User: The target is a DUF4286 family protein from Flavobacteriales, and the binder is an antibody Fv.

Target sequence: MISTMIIYNVTVSVDKSIVNDWLKWMRNDHVPEIISTKIFNKAQINRLITENDSGHTFAVSYSCKSMKDLHNYQVNYAPLLQQKHFKKFGDKAVAFRTIMEVIDIF

Starting design: VH: EVQLVQSGAEVKKPGSSVKVSCKASGGTFIDGSISWVRQAPGQGLEWMGAIFLIVDLTNYAQKFQGRVTITADESTSTAYMELSSLRSEDTAVYYCARAEFNLMYFAYWGQGTLVTVSS VL: NFMLTQPHSVSESPGKTVTISCTRSSGSIEFYLVQWYQQRPGSAPTTVIYENDERPSGVPDRFSGSIDSSSNSASLTISGLKTEDEADYYCQSLEVIKNHTIFGGGTKLTVL

Backbone model:
């Protein structure tokens, strides 16, 4: 009954030499393609602001209704979409993934 | 209806390799994934890895990384699992199993292939 | 990766009810999907429960699945036990980030 919102967060450390290209591709191609799966209803790209980072780390957060939706994404769509990212940027854009449950929104 | 038919039993020497085939019929081959699951005598099921057919992308369990190679040939609707540097503890029944698109479980299993590793 | 721990064996008489547990070692089970497979001797596994509590077509409704957050476990319950239910049972879940399949150790069900 209650819709539990799940956030699939991909933190990407991006090499300085390709940051502008990576952001352009994420904005125009990759994030729209991920949204087109209809698994996620919202996506957000945030730049990390930290003393230990040169400003090239980003958190890309995708919101969905449930863990079932996230499992569906991982099994059915993620292999292709992650391969596209890796083929284009390789080890110059390295991802770390976390899963969060939205407890409250004010 | 999807059916998975595997190649026959094999007897191998330590240090060699084995390549087991899994031919799919029915359904659409490219739509989903093929996993390889093994079962040593008297033991439980052990997932070895999978191939996601539309992208030809493999995903291996850490235990088998570097020794297992999973491939597919769309033209023959056949998946393959090759395990190298065989040891006696690799003696097992090897299954292929298929999860269809949008299914979260292995709906179809091959009959199993016994691989015996002995001197 | 997490582990799924099952009892090695369980037994019960025909007509009775048995429950097979599957305890997840880390991460709350309420966020993950659990499948159950039946394997009769000499045969490949078949699915009896998927997505915690769903049955594939052809599986009798005396097979049911559930999860319990307080014990961090899933359960397969078989009521009205029949001798043909004597088999090994495996729970399974996905390690979602790595997209890896994890099986429990298996439970041998004996129908006495």
């Amino acid at each position: 009954m209650i819709s539990t919102m799940i956030i699939y967060n991909v933190t990407v450390s991006v090499d300085k030499s390709i940051v502008n290209d990576w952001l352009k591709w994420m904005r125009n191609d990759h994030v729209p393609e991920i949204i087109s799966t209809k698994i996620f209803n919202k996506a957000q790209i945030n730049r990390l602001i930290t003393e230990n980072d040169s400003g090239h780390t980003f958190a890309v957060s995708y919101s969905c209704k449930s863990m079932k939706d996230l499992h569906n994404y991982q099994v059915n769509y993620a292999p292709l979409l992650q391969q596209k990212h890796f083929k284009k940027f390789g080890d110059k854009a390295v991802a770390f993934r976390t899963i969060m449950e939205v407890i409250d929104i004010f | 209806e999807v059916q998975l038919v595997q190649s026959g039993a094999e007897v191998k020497k330590p240090g060699s390799s084995v390549k087991v085939s899994c031919k799919a019929s029915g359904g659409t081959f490219i739509d989903g994934s093929i996993s390889w699951v093994r079962q040593a005598p008297g033991q439980g099921l052990e997932w070895m890895g999978a191939i996601f057919l539309i992208v030809d992308l493999t995903n291996y369990a850490q235990k088998f990384q570097g020794r297992v190679t999973i491939t597919a040939d769309e033209s023959t609707s056949t998946a393959y699992m090759e395990l190298s540097s065989l040891r006696s503890e690799d003696t097992a029944v090897y299954y292929c199993a298929r999860a269809e698109f949008n299914l979260m479980y292995f709906a179809y299993w091959g009959q199993g292939t016994l691989v015996t590793v002995s001197s | 990766n997490f582990m799924l721990t099952q009892p090695h064996s369980v037994s019960e008489s025909p007509g009775k009810t048995v429950t097979i547990s599957c305890t997840r070692s880390s991460g709350s089970i309420e966020f993950y999907l659990v499948q159950w497979y039946q394997q009769r001797p000499g045969s490949a596994p078949t699915t009896v429960i998927y997505e915690n509590d769903e049955r594939p077509s052809g599986v009798p409704d005396r097979f049911s699945g559930s999860i319990d957050s307080s014990s961090n476990s899933a359960s397969l319950t078989i009521s009205g036990l029949k001798t043909e239910d004597e088999a090994d049972y495996y729970c399974q879940s996905l390690e979602v980030i790595k997209n890896h399949t994890i099986f429990g150790g298996g439970t041998k069900l004996t129908v006495l």

How does this design sit on the target?

Expert: It lies mainly along a helical stretch of the target, from M67 to Q83, with residues numbered sequentially along each chain. In CDR-H2, heavy F52 and L57 rest on target P79, and heavy V55 on target L80. In CDR-H3, heavy F101, N102 and M104 cover target H71, V75, N76 and Y77.

Light F31, Y32 and L33 of CDR-L1 gather around target M67, K68 and H71, while light E51 forms a salt bridge with target K68. CDR-L3 hydrogen-bonds to target Q74 and reaches a strand bearing target R97 and I99. All structures and outcomes here are computed, and none of these binders has been made or measured.

User: What does light E51Y + light I97V do?

Expert: This candidate is a far poorer predicted binder than the start. Light E51 originally pairs with target K68, and light I97 lies against target R97 and I99. Tyrosine removes the negative charge, and valine shortens the side chain facing the strand. Either could be costly, but the candidate has no reliably modelled pose, so the cause stays open.

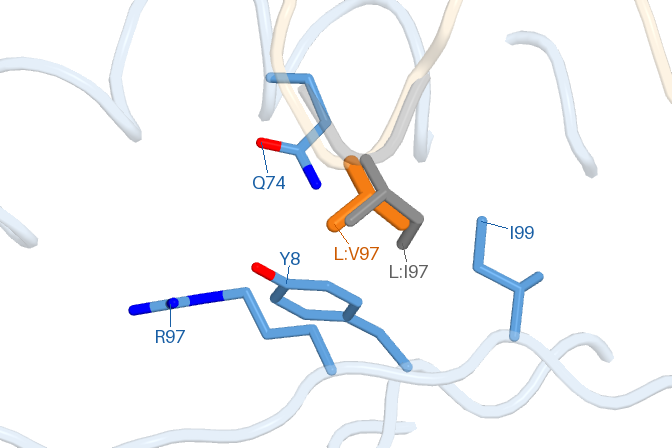
Light I97V is shown near target Q74, R97 and I99, with the old side chain gray, the new one orange and target residues blue. Here and below, any dashes link polar atoms that lie close in one sampled model; only those that persist from model to model count as bonds in the text.

User: What about heavy F101S?

Expert: It ranks about the same as the start, which remains the best design so far. The phenylalanine covers target N76 and Y77, whereas serine makes no lasting contact. The backbone hydrogen bond from heavy N102 to target N76 also goes, as does the contact of light Y32 with target H71. The ring apparently contributes less than its contacts suggest.

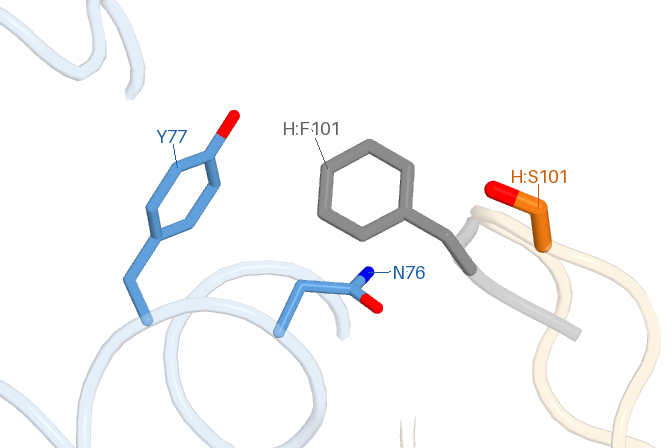
Heavy F101S is shown beside target N76 and Y77.

User: How does heavy F52W + light E51D fare?

Expert: The ranking is essentially unchanged, so neither substitution is kept. Tryptophan at heavy 52 stays on target P79 and adds a hydrogen bond to the backbone of target V75. The shorter aspartate at light 51 keeps the salt bridge to target K68 but loses the packing against it. Both changes may be harmless, or a gain may offset a loss.

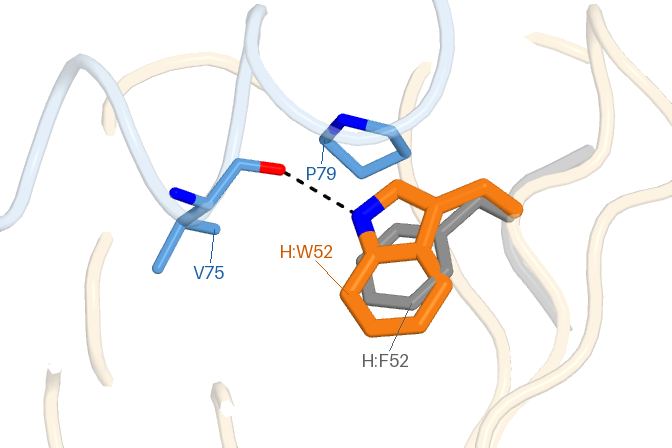
Heavy F52W is shown with target V75 and P79.

User: And light Y32W?

Expert: It is neither a better nor a poorer predicted binder, and the start stays in place. Tyrosine touches target M67 and H71, while tryptophan touches target M67 and I99. The larger ring seems to trade one neighbor for another without net benefit.

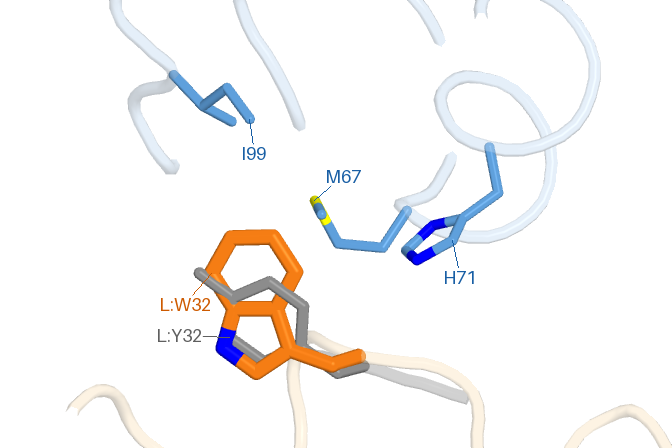
Light Y32W is shown among target M67, H71 and I99.

User: What happens with heavy F52G + light Y32N?

Expert: This pair ranks worse than the start. It removes the ring resting on target P79 and the ring against target M67 and H71. Aromatic faces pack well on proline and methionine, so lost packing is a plausible cause. However, the candidate cannot be placed on the target with confidence, and neither substitution can be blamed alone.

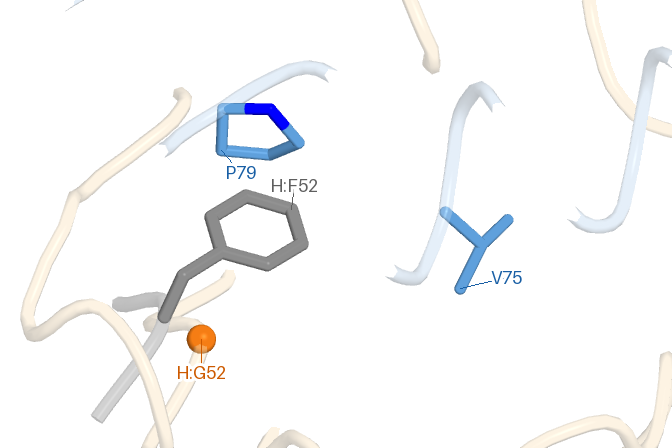
Heavy F52G is shown next to target V75 and P79.

User: What does light V96L give?

Expert: It gives a better predicted binder, which becomes the best design so far. Leucine meets the same target residues as valine, L70, H71, Q74 and I99, and keeps the backbone hydrogen bond to target Q74. Light Y32 meanwhile loses touch with target M67. The contacts alone do not explain the gain, though the extra carbon may fill the largely hydrophobic space between helix and strand more completely.

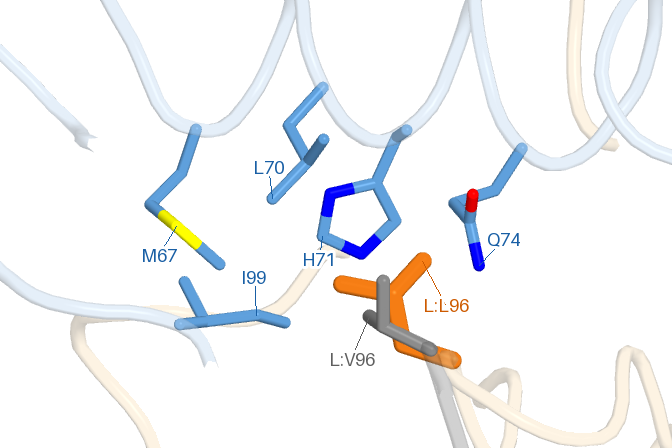
Light V96L is shown among target M67, L70, H71, Q74 and I99.

User: With that leucine in place, what about light N99R?

Expert: It ranks better and is carried forward too. Asparagine hydrogen-bonds to the backbone of target Q74. Arginine instead lies along target Q74 and P79 and hydrogen-bonds to target Q82. Its length probably matters, with the hydrocarbon stem covering the helical surface while the polar tip reaches a more distant partner.

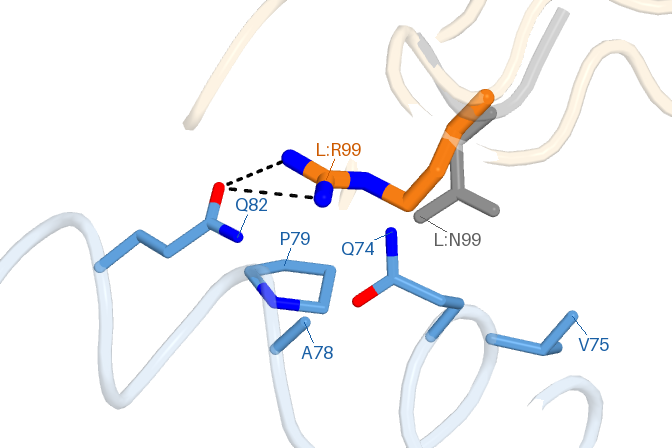
Light N99R is shown with target Q74, V75, A78, P79 and Q82.

User: How does heavy F101S + light F31L compare?

Expert: It is a poorer predicted binder than the best design so far. Heavy S101 only grazes target N76, where the ring covers target N76 and Y77. Light L31 holds on to target M67 but no longer reaches target E101, and light Y32 regains target M67. Since heavy F101S alone makes little difference in the starting design, suspicion falls on light F31L, although the combination could be responsible.

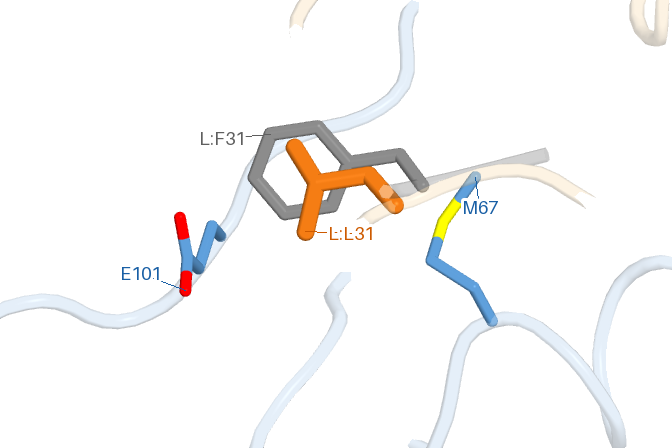
Light F31L is shown beside target M67 and E101.

User: What is the effect of light R99H?

Expert: The candidate ranks far worse. Histidine still touches target Q74 but loses arginine's packing on target P79 and its hydrogen bond to target Q82. Light L96 also slips away from target L70. A short, rigid ring seems unable to span this surface and may unsettle the rest of the loop.

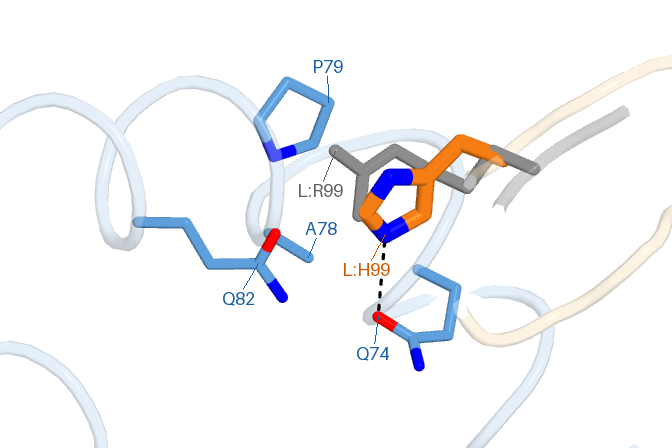
Light R99H is shown near target Q74, A78, P79 and Q82.

User: And heavy L57Y?

Expert: It ranks about level with the best design so far and is not adopted. Leucine and tyrosine both rest on target P79, and the added ring and hydroxyl find no new partner. Extra bulk here appears to be tolerated without being useful.

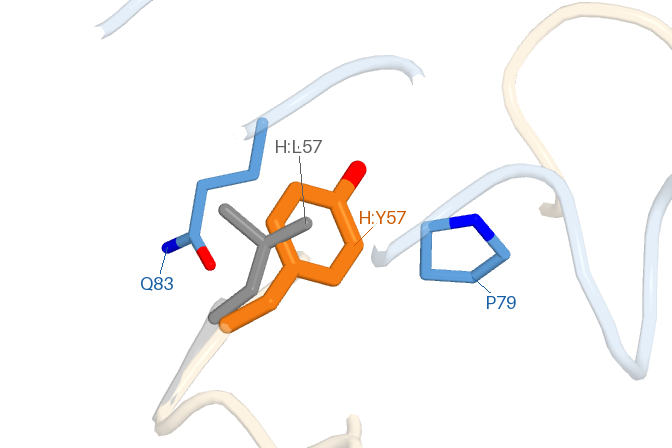
Heavy L57Y is shown with target P79 and Q83.

User: What comes of heavy N102Q?

Expert: Predicted binding stays much the same, so asparagine is retained. Both residues hydrogen-bond to target N76 through their backbone, which may be why lengthening the side chain matters so little.

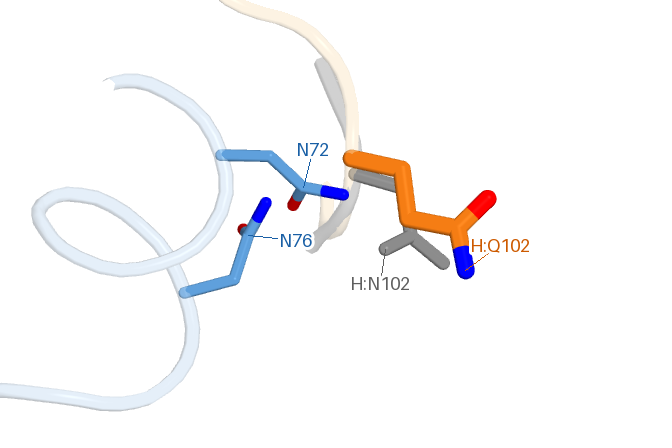
Heavy N102Q is shown beside target N72 and N76.

User: How about light R99A?

Expert: Alanine makes a poorer predicted binder, and arginine stays. The methyl group only brushes target Q74, leaving target P79 and Q82 out of reach. Other contacts appear without making up the loss: light E51 packs against target K68, light L94 meets target H71, and the light I97 backbone bonds to target Q74. Alanine costs less than histidine, which suggests that histidine adds a poor fit to the loss of reach.

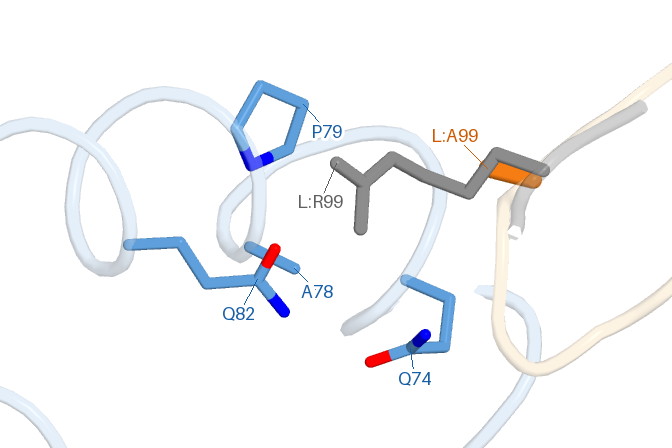
Light R99A is shown with target Q74, A78, P79 and Q82.

User: What does heavy L57V + light F31Y do?

Expert: Together they rank better, giving a new best design so far. Heavy V57 lies against target Q83, whereas leucine lies on target P79. Light Y31 keeps the ring's contacts with target M67 and E101 and adds a hydrogen bond to that glutamate. A tyrosine hydroxyl suits a carboxylate well, making this an attractive explanation, but the share of each substitution is unknown.

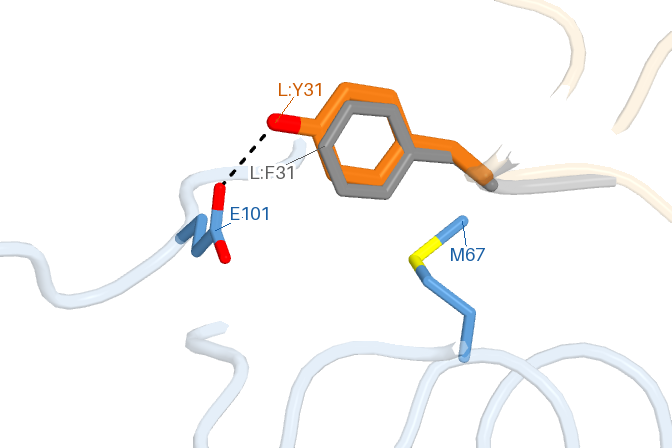
Light F31Y is shown next to target M67 and E101.

User: Where does light L33N + light L96H land?

Expert: It ranks far worse, and both substitutions are dropped. In the best design so far, light L33 leans on target H71, and light L96 nestles among target L70, H71, Q74 and I99. No dependable pose emerges for the candidate, so its contacts are unknown. Polar replacements for both leucines plausibly spoil the hydrophobic packing around target H71.

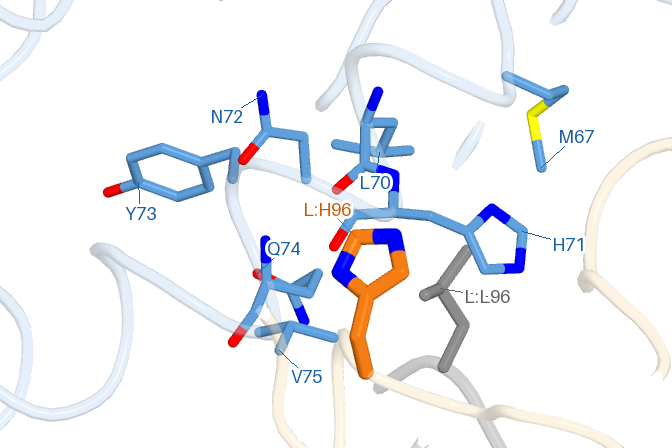
Light L96H, laid onto the earlier design's pose, is shown near target M67, L70, H71 and Q74.

User: And heavy E100N + heavy N102G + heavy M104I?

Expert: This candidate is a better predicted binder, and all three substitutions are kept. Heavy N100, like the glutamate before it, hardly meets target N76. Heavy G102 preserves the backbone hydrogen bond to that residue. Heavy I104 sits on target V75, whereas methionine in the preceding design lies against target H71 and N72.

Elsewhere, heavy F52 gains contact with target N76, and light L33 gains packing on target K68 and a backbone hydrogen bond to target H71. A flexible glycine and a branched isoleucine may let the loops settle more closely, but no single substitution can be credited.

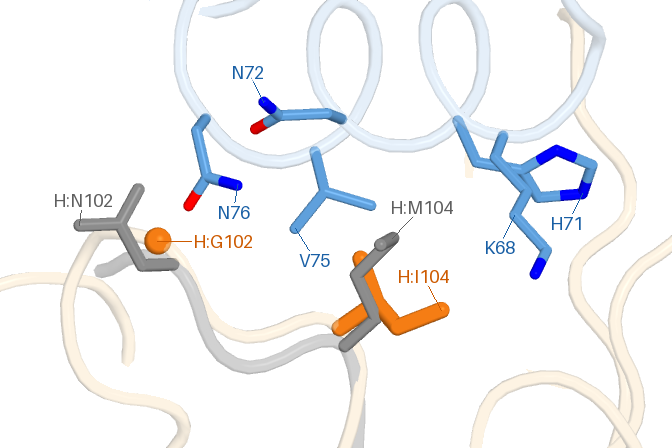
Heavy M104I + heavy N102G is shown with target K68, H71, N72, V75 and N76.

User: Which design is best overall?

Expert: That last candidate is, and it ranks far better than the start, with a confidently predicted interface. It carries heavy L57V + E100N + N102G + M104I and light F31Y + V96L + N99R.

Final design: VH: EVQLVQSGAEVKKPGSSVKVSCKASGGTFIDGSISWVRQAPGQGLEWMGAIFLIVDVTNYAQKFQGRVTITADESTSTAYMELSSLRSEDTAVYYCARANFGLIYFAYWGQGTLVTVSS VL: NFMLTQPHSVSESPGKTVTISCTRSSGSIEYYLVQWYQQRPGSAPTTVIYENDERPSGVPDRFSGSIDSSSNSASLTISGLKTEDEADYYCQSLELIKRHTIFGGGTKLTVL

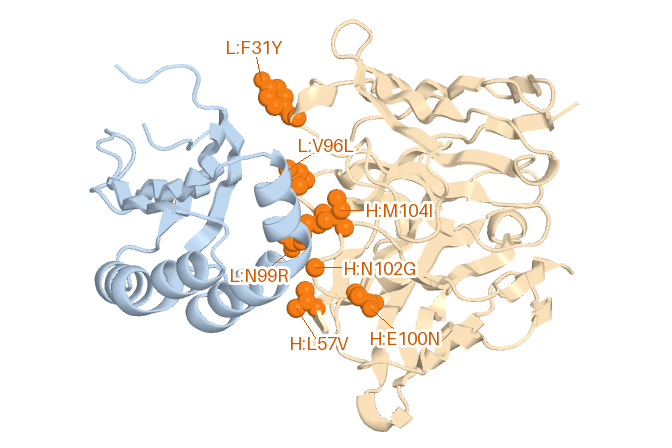
The whole final complex is shown with the target pale blue, the binder pale orange and the side chains that differ from the start as orange spheres.

User: What does this target want from a binder?

Expert: The clearest predicted preferences lie in CDR-L3, where single substitutions support them. They are leucine at light 96, among target L70, H71, Q74 and I99, and arginine at light 99, reaching across target P79 to Q82.

On the weaker evidence of combined substitutions, the predictions favor tyrosine at light 31 facing target E101, and aliphatic side chains at light 33 and 97 against target H71 and I99 respectively. They also favor an aromatic ring at heavy 52 on target P79, valine at heavy 57, isoleucine at heavy 104 on target V75, and glycine at heavy 102, whose backbone bonds to target N76. An acidic residue at light 51 is the cautious choice, although its salt bridge is not among the final contacts.

Larger side chains at light 32 or heavy 52, 57 and 102 bring no evident gain. The predictions argue against histidine or alanine at light 99, against making light 33 and 96 polar together, and against removing aromatic rings from both chains at once.